# Variants of a minibinder against a UspA domain-containing protein

The starting design was a 77-residue minibinder that sat against a UspA domain-containing protein from seed plants (Spermatophyta), pairing its second strand with a target strand and resting its first helix alongside. All structures were predicted, and binding outcomes were computed from their interfaces rather than measured.

Target sequence: MAASSSEKQVVVIGIDDSEQSTYALNWALDNFFPSPIFKLVLIHSRPTATSAVGFAGPAAEVLPIVDSDLRKIGARVLETAKQLCINKSVNDVTAEVVEGDPRNVLCDAVDKYRAAMLVVGSHGYGAIKRAVLGSVSDYCAHHAHCTVMIVKKPKIKH

Starting design: MKRFTLEVSLEGGEVFIFVFRKKDPTEREEEEINKTALNLLLFLLGVPTKPSDSVETLFEMAKNHPQVKEIDLYSTN

The predicted pose of the binder on its target:
């Protein structure tokens, strides 16, 4: 199959239910996606039930309940993000929930979709310097096989 | 693997960190990476650029932009 010289550049955006993630997504929709050269891929990494419970002892009977809740949360996160895209007239969107550690999930998604860019939000710290990264954003900056853009929500209102 | 970083803070408090990675880049490829990063930033700031603009020109345009508080462009191994 011959490659098109006008193929869109894939942007993978990591999403969750945090304010930082929502800010990063809205920012990208407002600033990248008026341009027709980008295709958006939304990735939500859903934690495993085991990782969500932590080291709590005999929780085997609780795991199916936790798993069900995580799936519902993940579906809600993805649906909210798709609605934001629709509201901003961004239609060329692929959305996926993948179970696993977000560090691995996002880096694998970059490879899967041959992304030109990975956009992630950052964890904000009140007294911490502007360059402080969360564990996911720091990992992606070191390991993802594409340009990584980290968007930090301002702490001060305008 | 060589890592190129463009770090920008805006007067409104936004922080952007663009990270580009390339295995064993040539001098021309390094220049193209730096131009790509700066052009992306300038695009986001709404500043028109030309293909002929040098890395130095692009950096000065970004550095002097009213909304840009701090900017740093660097590479590491």
């Amino acid at each position: 199959m011959a490659a098109s010289s006008s193929e869109k550049q894939v942007v993978v955006i990591g999403i969750d239910d945090s304010e930082q993630s929502t800010y990063a997504l809205n920012w990208a929709l407002d600033n990248f996606f008026p341009s027709p050269i980008f295709k958006l891929v939304l990735i939500h990494s859903r934690p495993t039930a085991t990782s969500a419970v932590g080291f709590a002892g005999p929780a085997a009977e609780v795991l199916p309940i936790v798993d069900s809740d995580l799936r519902k949360i993940g579906a809600r996160v993805l649906e909210t993000a798709k609605q934001l895209c629709i509201n901003k007239s961004v239609n060329d969107v692929t959305a996926e929930v993948v179970e696993g550690d977000p560090r691995n999930v996002l880096c694998d998604a970059v490879d899967k979709y041959r992304a030109a860019m990975l956009v992630v939000g950052s964890h904000g710290y009140g007294a911490i310097k502007r360059a402080v990264l969360g564990s996911v954003s720091d990992y992606c900056a070191h390991h993802a096989h594409c340009t990584v853009m980290i968007v930090k929500k301002p702490k001060i209102k305008h | 693997m060589k890592r190129f970083t463009l770090e920008v803070s805006l007067e409104g408090g936004e922080v952007f960190i663009f990270v580009f990675r390339k295995k064993d880049p040539t001098e021309r490829e390094e220049e193209e990476i730096n131009k790509t990063a700066l052009n992306l930033l300038l695009f986001l700031l709404g500043v028109p650029t030309k293909p002929s603009d040098s890395v130095e020109t692009l950096f000065e345009m970004a550095k002097n932009h009213p909304q840009v508080k701090e900017i740093d462009l660097y590479s590491t191994n």

Binder residues V15, I17 and V19 formed backbone hydrogen bonds with target K152, I150 and V148. The alternating phenylalanines F16, F18 and F20 covered target W27, M149 and T147. From the binder helix, L40 met target M117, and L44 met target W27, N31 and F32. Binder R3 and R21 added hydrogen bonds around target H142.

Each variant was built on the best design up to that point, called the working design, and compared with it. All mutations were in the binder.

## L40F and L44M

The L40F/L44M variant showed far better predicted binding. In the helix, F40 kept the contact with target M117 and also reached F32, F38 and A116. M44 stayed on target W27 and F32 while exchanging N31 for M149. The new ring plausibly filled this hydrophobic patch more completely, although neither mutation was tested alone. Both were carried forward.

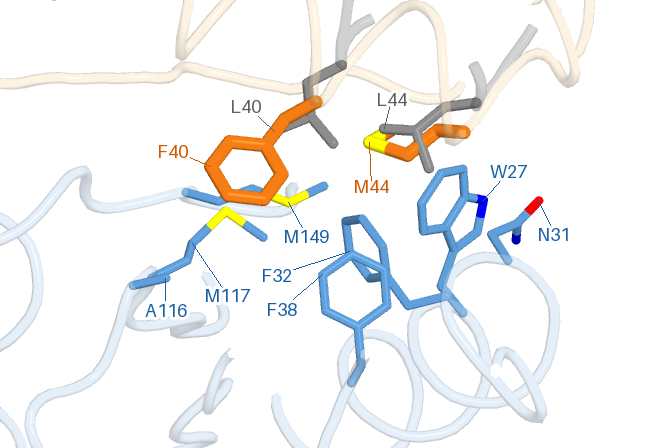
L40F and L44M, with old side chains in gray, new ones in orange, and target residues including W27, F32, F38 and M117 in blue. Throughout, dashed lines are the polar contacts of just the one model drawn; a bond that most other predictions lack is treated as absent in the text.

## G13W

Owing to G13W, the modelled complex weakened greatly. Binder G13, early in the second strand, had only grazed target P154, and the tryptophan variant could not be placed reliably. The site may lack room for a large ring, or may need a backbone shape that glycine adopts easily.

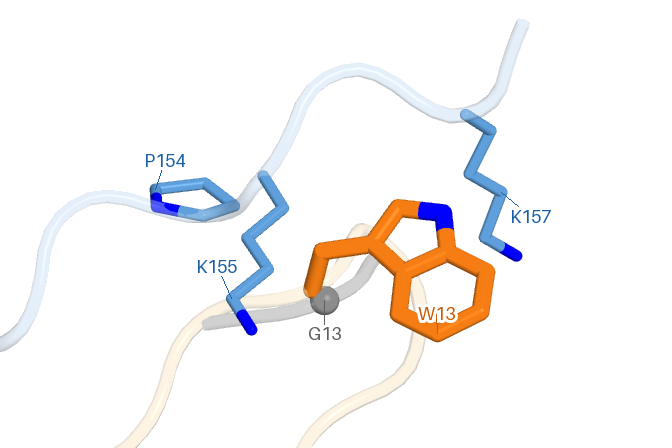
G13W laid onto the earlier design's pose, near target P154, K155 and K157.

## F20V

The F20V variant was set against the working design, and its predicted binding was found to be inferior. This strand side chain shifted from target C146 to T147, while the hydrogen bond from binder R21 moved to the backbone of target H142. Valine is short and branches close to the backbone, which may have put target C146 out of reach.

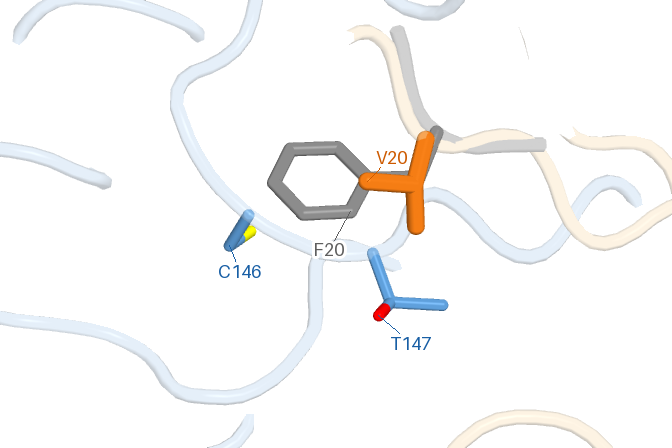
F20V beside target C146 and T147.

## E14Y

According to the prediction, E14Y made the binder much worse at holding the target. The glutamate, on the second strand, had only brushed target Y23, W27 and P154. No dependable pose emerged with tyrosine, so the contacts left the loss unexplained.

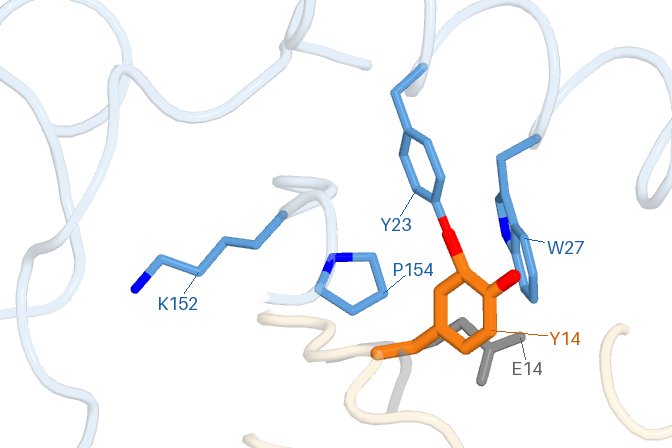
E14Y with target Y23, W27, K152 and P154.

## E14L

Relative to the working design, E14L made the computed interaction weaker. Leucine settled against target Y23, W27 and P154, which glutamate had scarcely reached, so added contact brought no benefit. Together with E14Y, this suggested that the position suits a charged side chain better than a hydrophobic one.

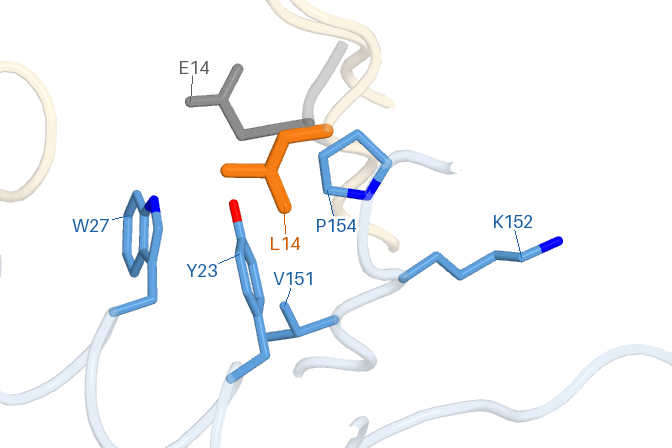
E14L among target Y23, W27, V151, K152 and P154.

## V15I and F16W

The V15I/F16W variant showed far poorer predicted binding. Binder V15 had paired with the backbone of target K152, and F16 had lain against target W27, M149 and V151. The variant had no reliable placement. Extra bulk may have disturbed the strand pairing, but the effect could not be assigned to either mutation.

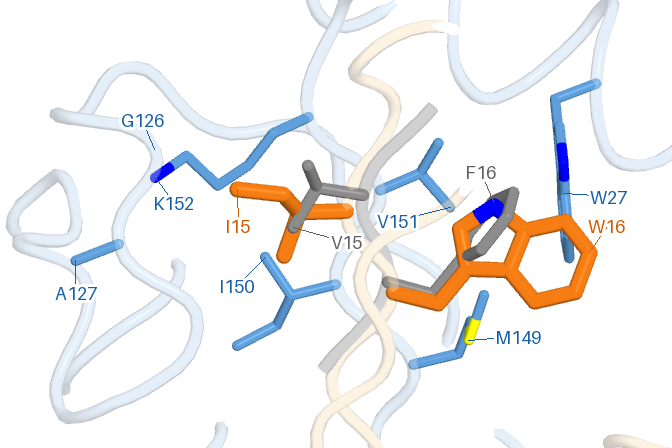
V15I and F16W near target W27, M149, I150, V151 and K152.

## F18D

With F18D, the modelled complex weakened sharply. Binder F18 had covered target M117, T147 and M149 from the middle of the paired strand, and the variant gave no trustworthy pose. Aspartate would remove that cover and bring a charge into largely nonpolar surroundings, a likely cause of the loss.

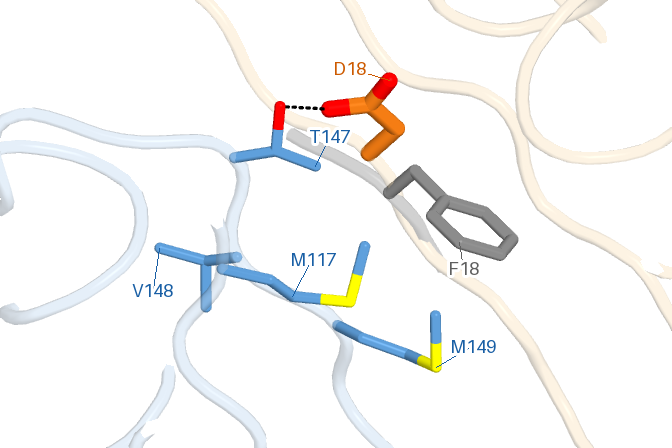
F18D facing target M117, T147, V148 and M149.

## F20I

Set against the working design, the F20I variant was far inferior in predicted binding. Like valine, isoleucine touched target T147 instead of C146. Binder F18 also lost target M117, binder F40 lost target F38, and binder R21 lost its hydrogen bond to target H142. Both replacements branch at the beta carbon, a shape that appeared to fit poorly here.

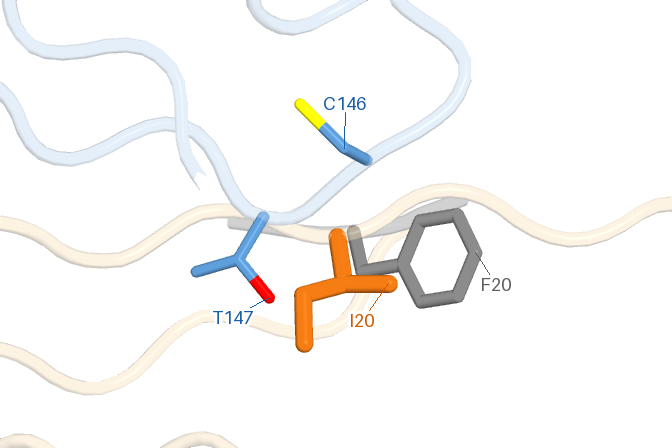
F20I next to target C146 and T147.

## R3Y and G13Y

According to the prediction, R3Y with G13Y made the binder much worse at holding the target. R3, on the first strand, had made only glancing contact with target L133 and H142, as had G13 with target P154. The variant's position was uncertain. The result echoed G13W and was consistent with poor tolerance of rings at position 13, though R3Y may have contributed.

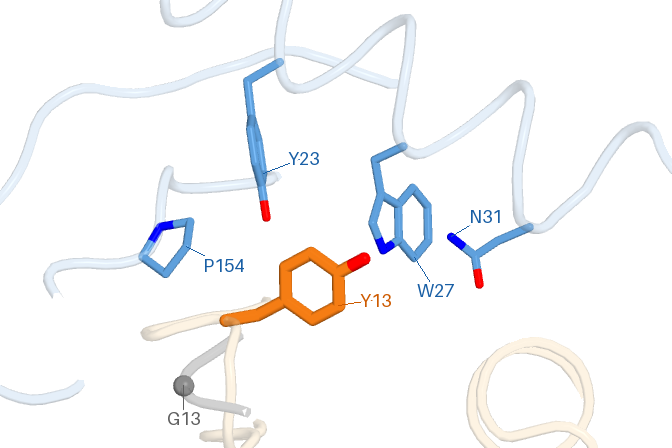
G13Y with target Y23, W27, N31 and P154.

## F18I

Relative to the working design, F18I made the predicted interaction much weaker. No credible pose showed whether isoleucine could replace the ring on target M117, T147 and M149. Because isoleucine is also nonpolar, the result suggested that phenylalanine's size or flat shape mattered in addition to its hydrophobicity.

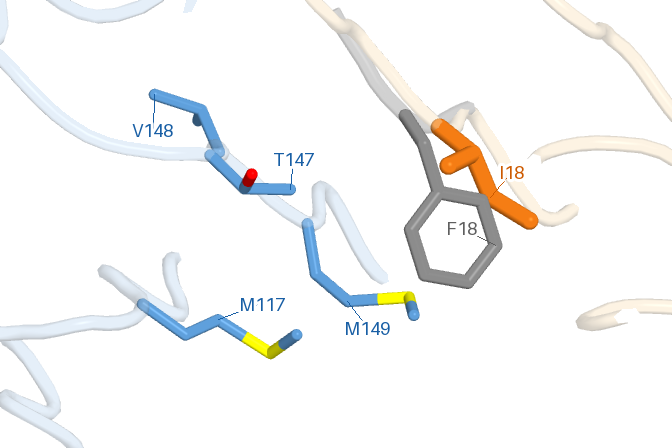
F18I opposite target M117, T147, V148 and M149.

## F20R

The F20R variant showed far better predicted binding. Where phenylalanine had contacted target C146, arginine lay along H145, C146 and T147. The hydrogen bond from binder R21 moved to the backbone of target H142, but this had also happened with F20V and was unlikely to explain the gain alone. Arginine's long, flexible chain probably followed this surface better than a ring or a branched residue. F20R joined the working design.

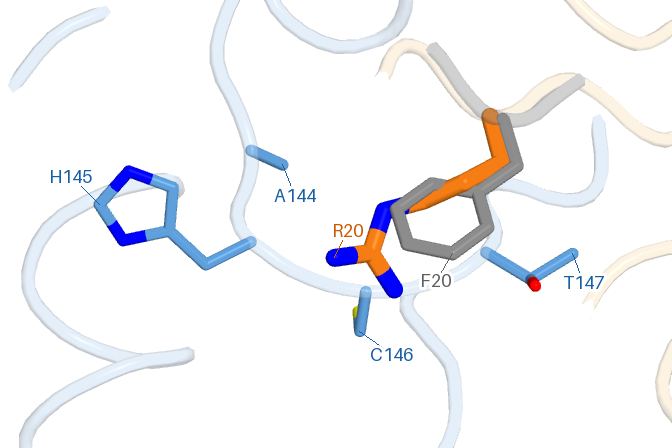
F20R alongside target A144, H145, C146 and T147.

## F43M

Owing to F43M, the modelled complex weakened. From the binder helix, F43 had rested on target F32, I37 and F38, whereas methionine retained only F32 and F38. A broad ring probably suited these aromatic neighbours and reached target loop residue I37 more readily.

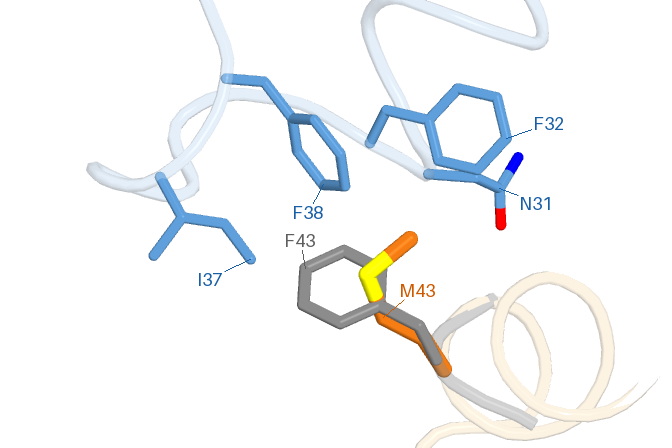
F43M near target N31, F32, I37 and F38.

## V19N

When the V19N variant was compared with the working design, its predicted binding was inferior. Asparagine preserved the contact with target A141 and the backbone hydrogen bond with V148, although binder F43 lost target I37. A polar amide may be less suited to lying against alanine, and asparagine generally favors strands less than valine does.

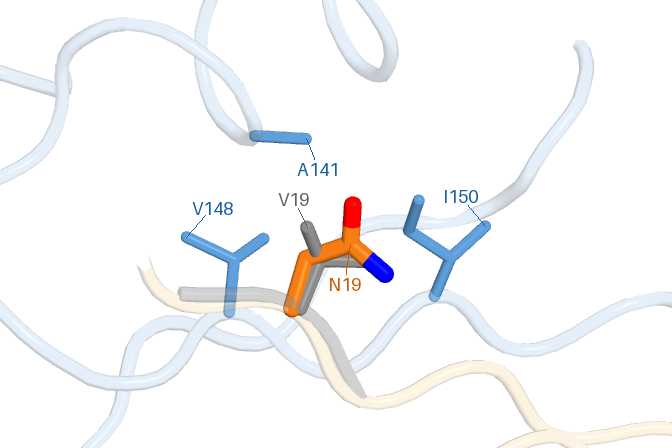
V19N beside target A141, V148 and I150.

## F40I

The prediction indicated that F40I left the binder far worse at holding the target. Isoleucine kept target F32 and M117 but no longer reached F38. Binder F18 also lost target M117, and binder F43 lost target I37. This single mutation suggested that the ring at position 40 both filled the patch and supported neighbouring contacts.

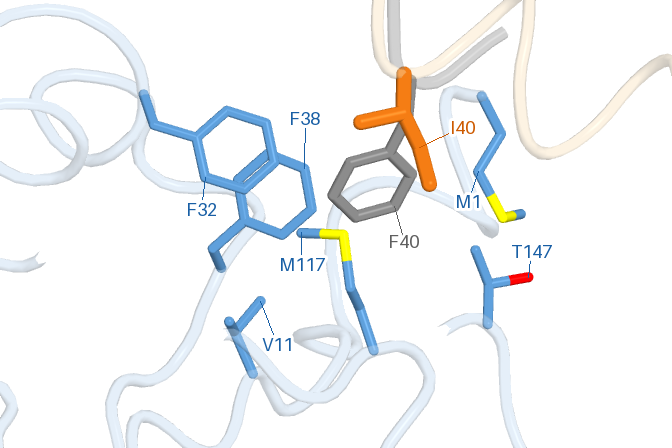
F40I among target V11, F32, F38, M117 and T147.

## R3N

Relative to the working design, R3N made the computed interaction neither appreciably stronger nor weaker. Arginine had only skimmed target H142, and asparagine made no consistent contact, suggesting that this first-strand position contributed little. R3 was retained.

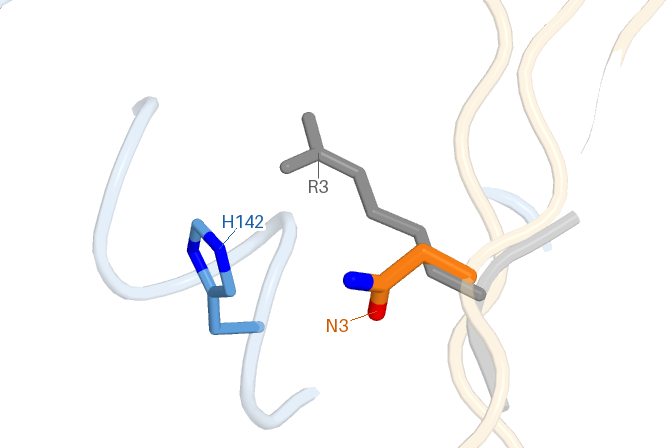
R3N and target H142.

## M44A

The M44A variant showed better predicted binding. Alanine remained against target W27 and F32 and gave up methionine's contact with M149, so the contacts alone did not explain the gain. A small, helix-favoring residue may have let the binder helix sit more comfortably against the target's rings. M44A was carried forward.

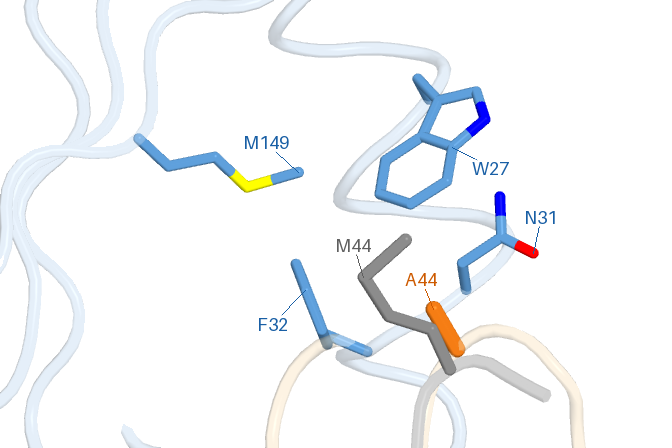
M44A facing target W27, N31, F32 and M149.

## R21S

With R21S, the modelled complex stayed about as stable as before. Serine kept this strand position's contact with target H142 and added a hydrogen bond to the backbone of A141. Binder R3 exchanged its hydrogen bond to target H142 for a salt bridge with D138, while binder M1 and I17 gained contacts with target H142 and I150, respectively. The rearrangement brought no clear benefit, and R21 was kept.

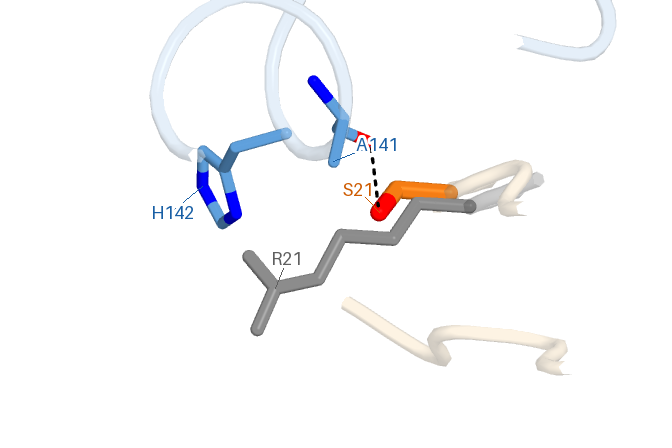
R21S next to target A141 and H142.

## F16M and V19L

The F16M/V19L variant was set against the working design, and its predicted binding was essentially indistinguishable. M16 held target W27 and M149 but not V151, while L19 preserved valine's contacts with target A141 and V148. Binder A44 gained target N31, and binder R3 lost its hydrogen bond to target H142. These hydrophobic replacements appeared tolerable as a pair, but were not adopted.

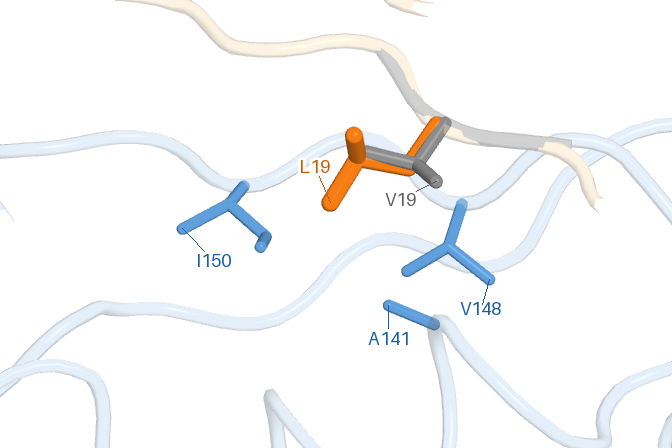
V19L with target A141, V148 and I150.

## The final design: F20R, L40F and L44A

The best design overall carried F20R, L40F and L44A, the last reached by way of methionine. Its interface was modelled with confidence, and its predicted binding was far better than that of the starting design.

Final design: MKRFTLEVSLEGGEVFIFVRRKKDPTEREEEEINKTALNFLLFALGVPTKPSDSVETLFEMAKNHPQVKEIDLYSTN

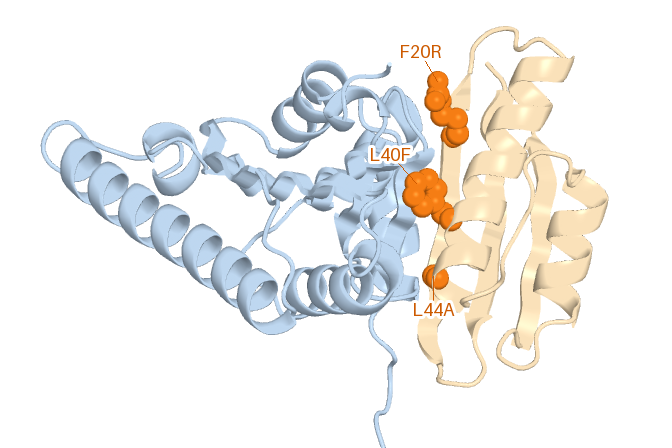
The whole final complex, with the target in pale blue, the binder in pale orange and side chains that differ from the start as orange spheres.

## What the target wants from a binder

The predictions favored a strand that paired through binder positions 15, 17 and 19 with the backbone of target K152, I150 and V148. Along it, they favored phenylalanine at 18 over target M117, T147 and M149, and a long, flexible arginine at 20 against target C146 and T147. Positions 16 and 19 suited hydrophobic residues, either phenylalanine with valine or methionine with leucine.

On the binder helix, the predictions favored aromatic rings at 40 and 43 against target F32 and F38, and alanine over methionine at 44, beside target W27. Binder positions 3 and 21 each accepted a smaller polar residue with little effect.

The changes to avoid, according to the predictions, were large rings in place of binder G13, leucine or tyrosine in place of E14, beta-branched residues at 18, 20 or 40, and methionine at 43. Enlarging positions 15 and 16 together was also disfavored, as was interrupting the hydrophobic middle of the strand with aspartate at 18 or asparagine at 19.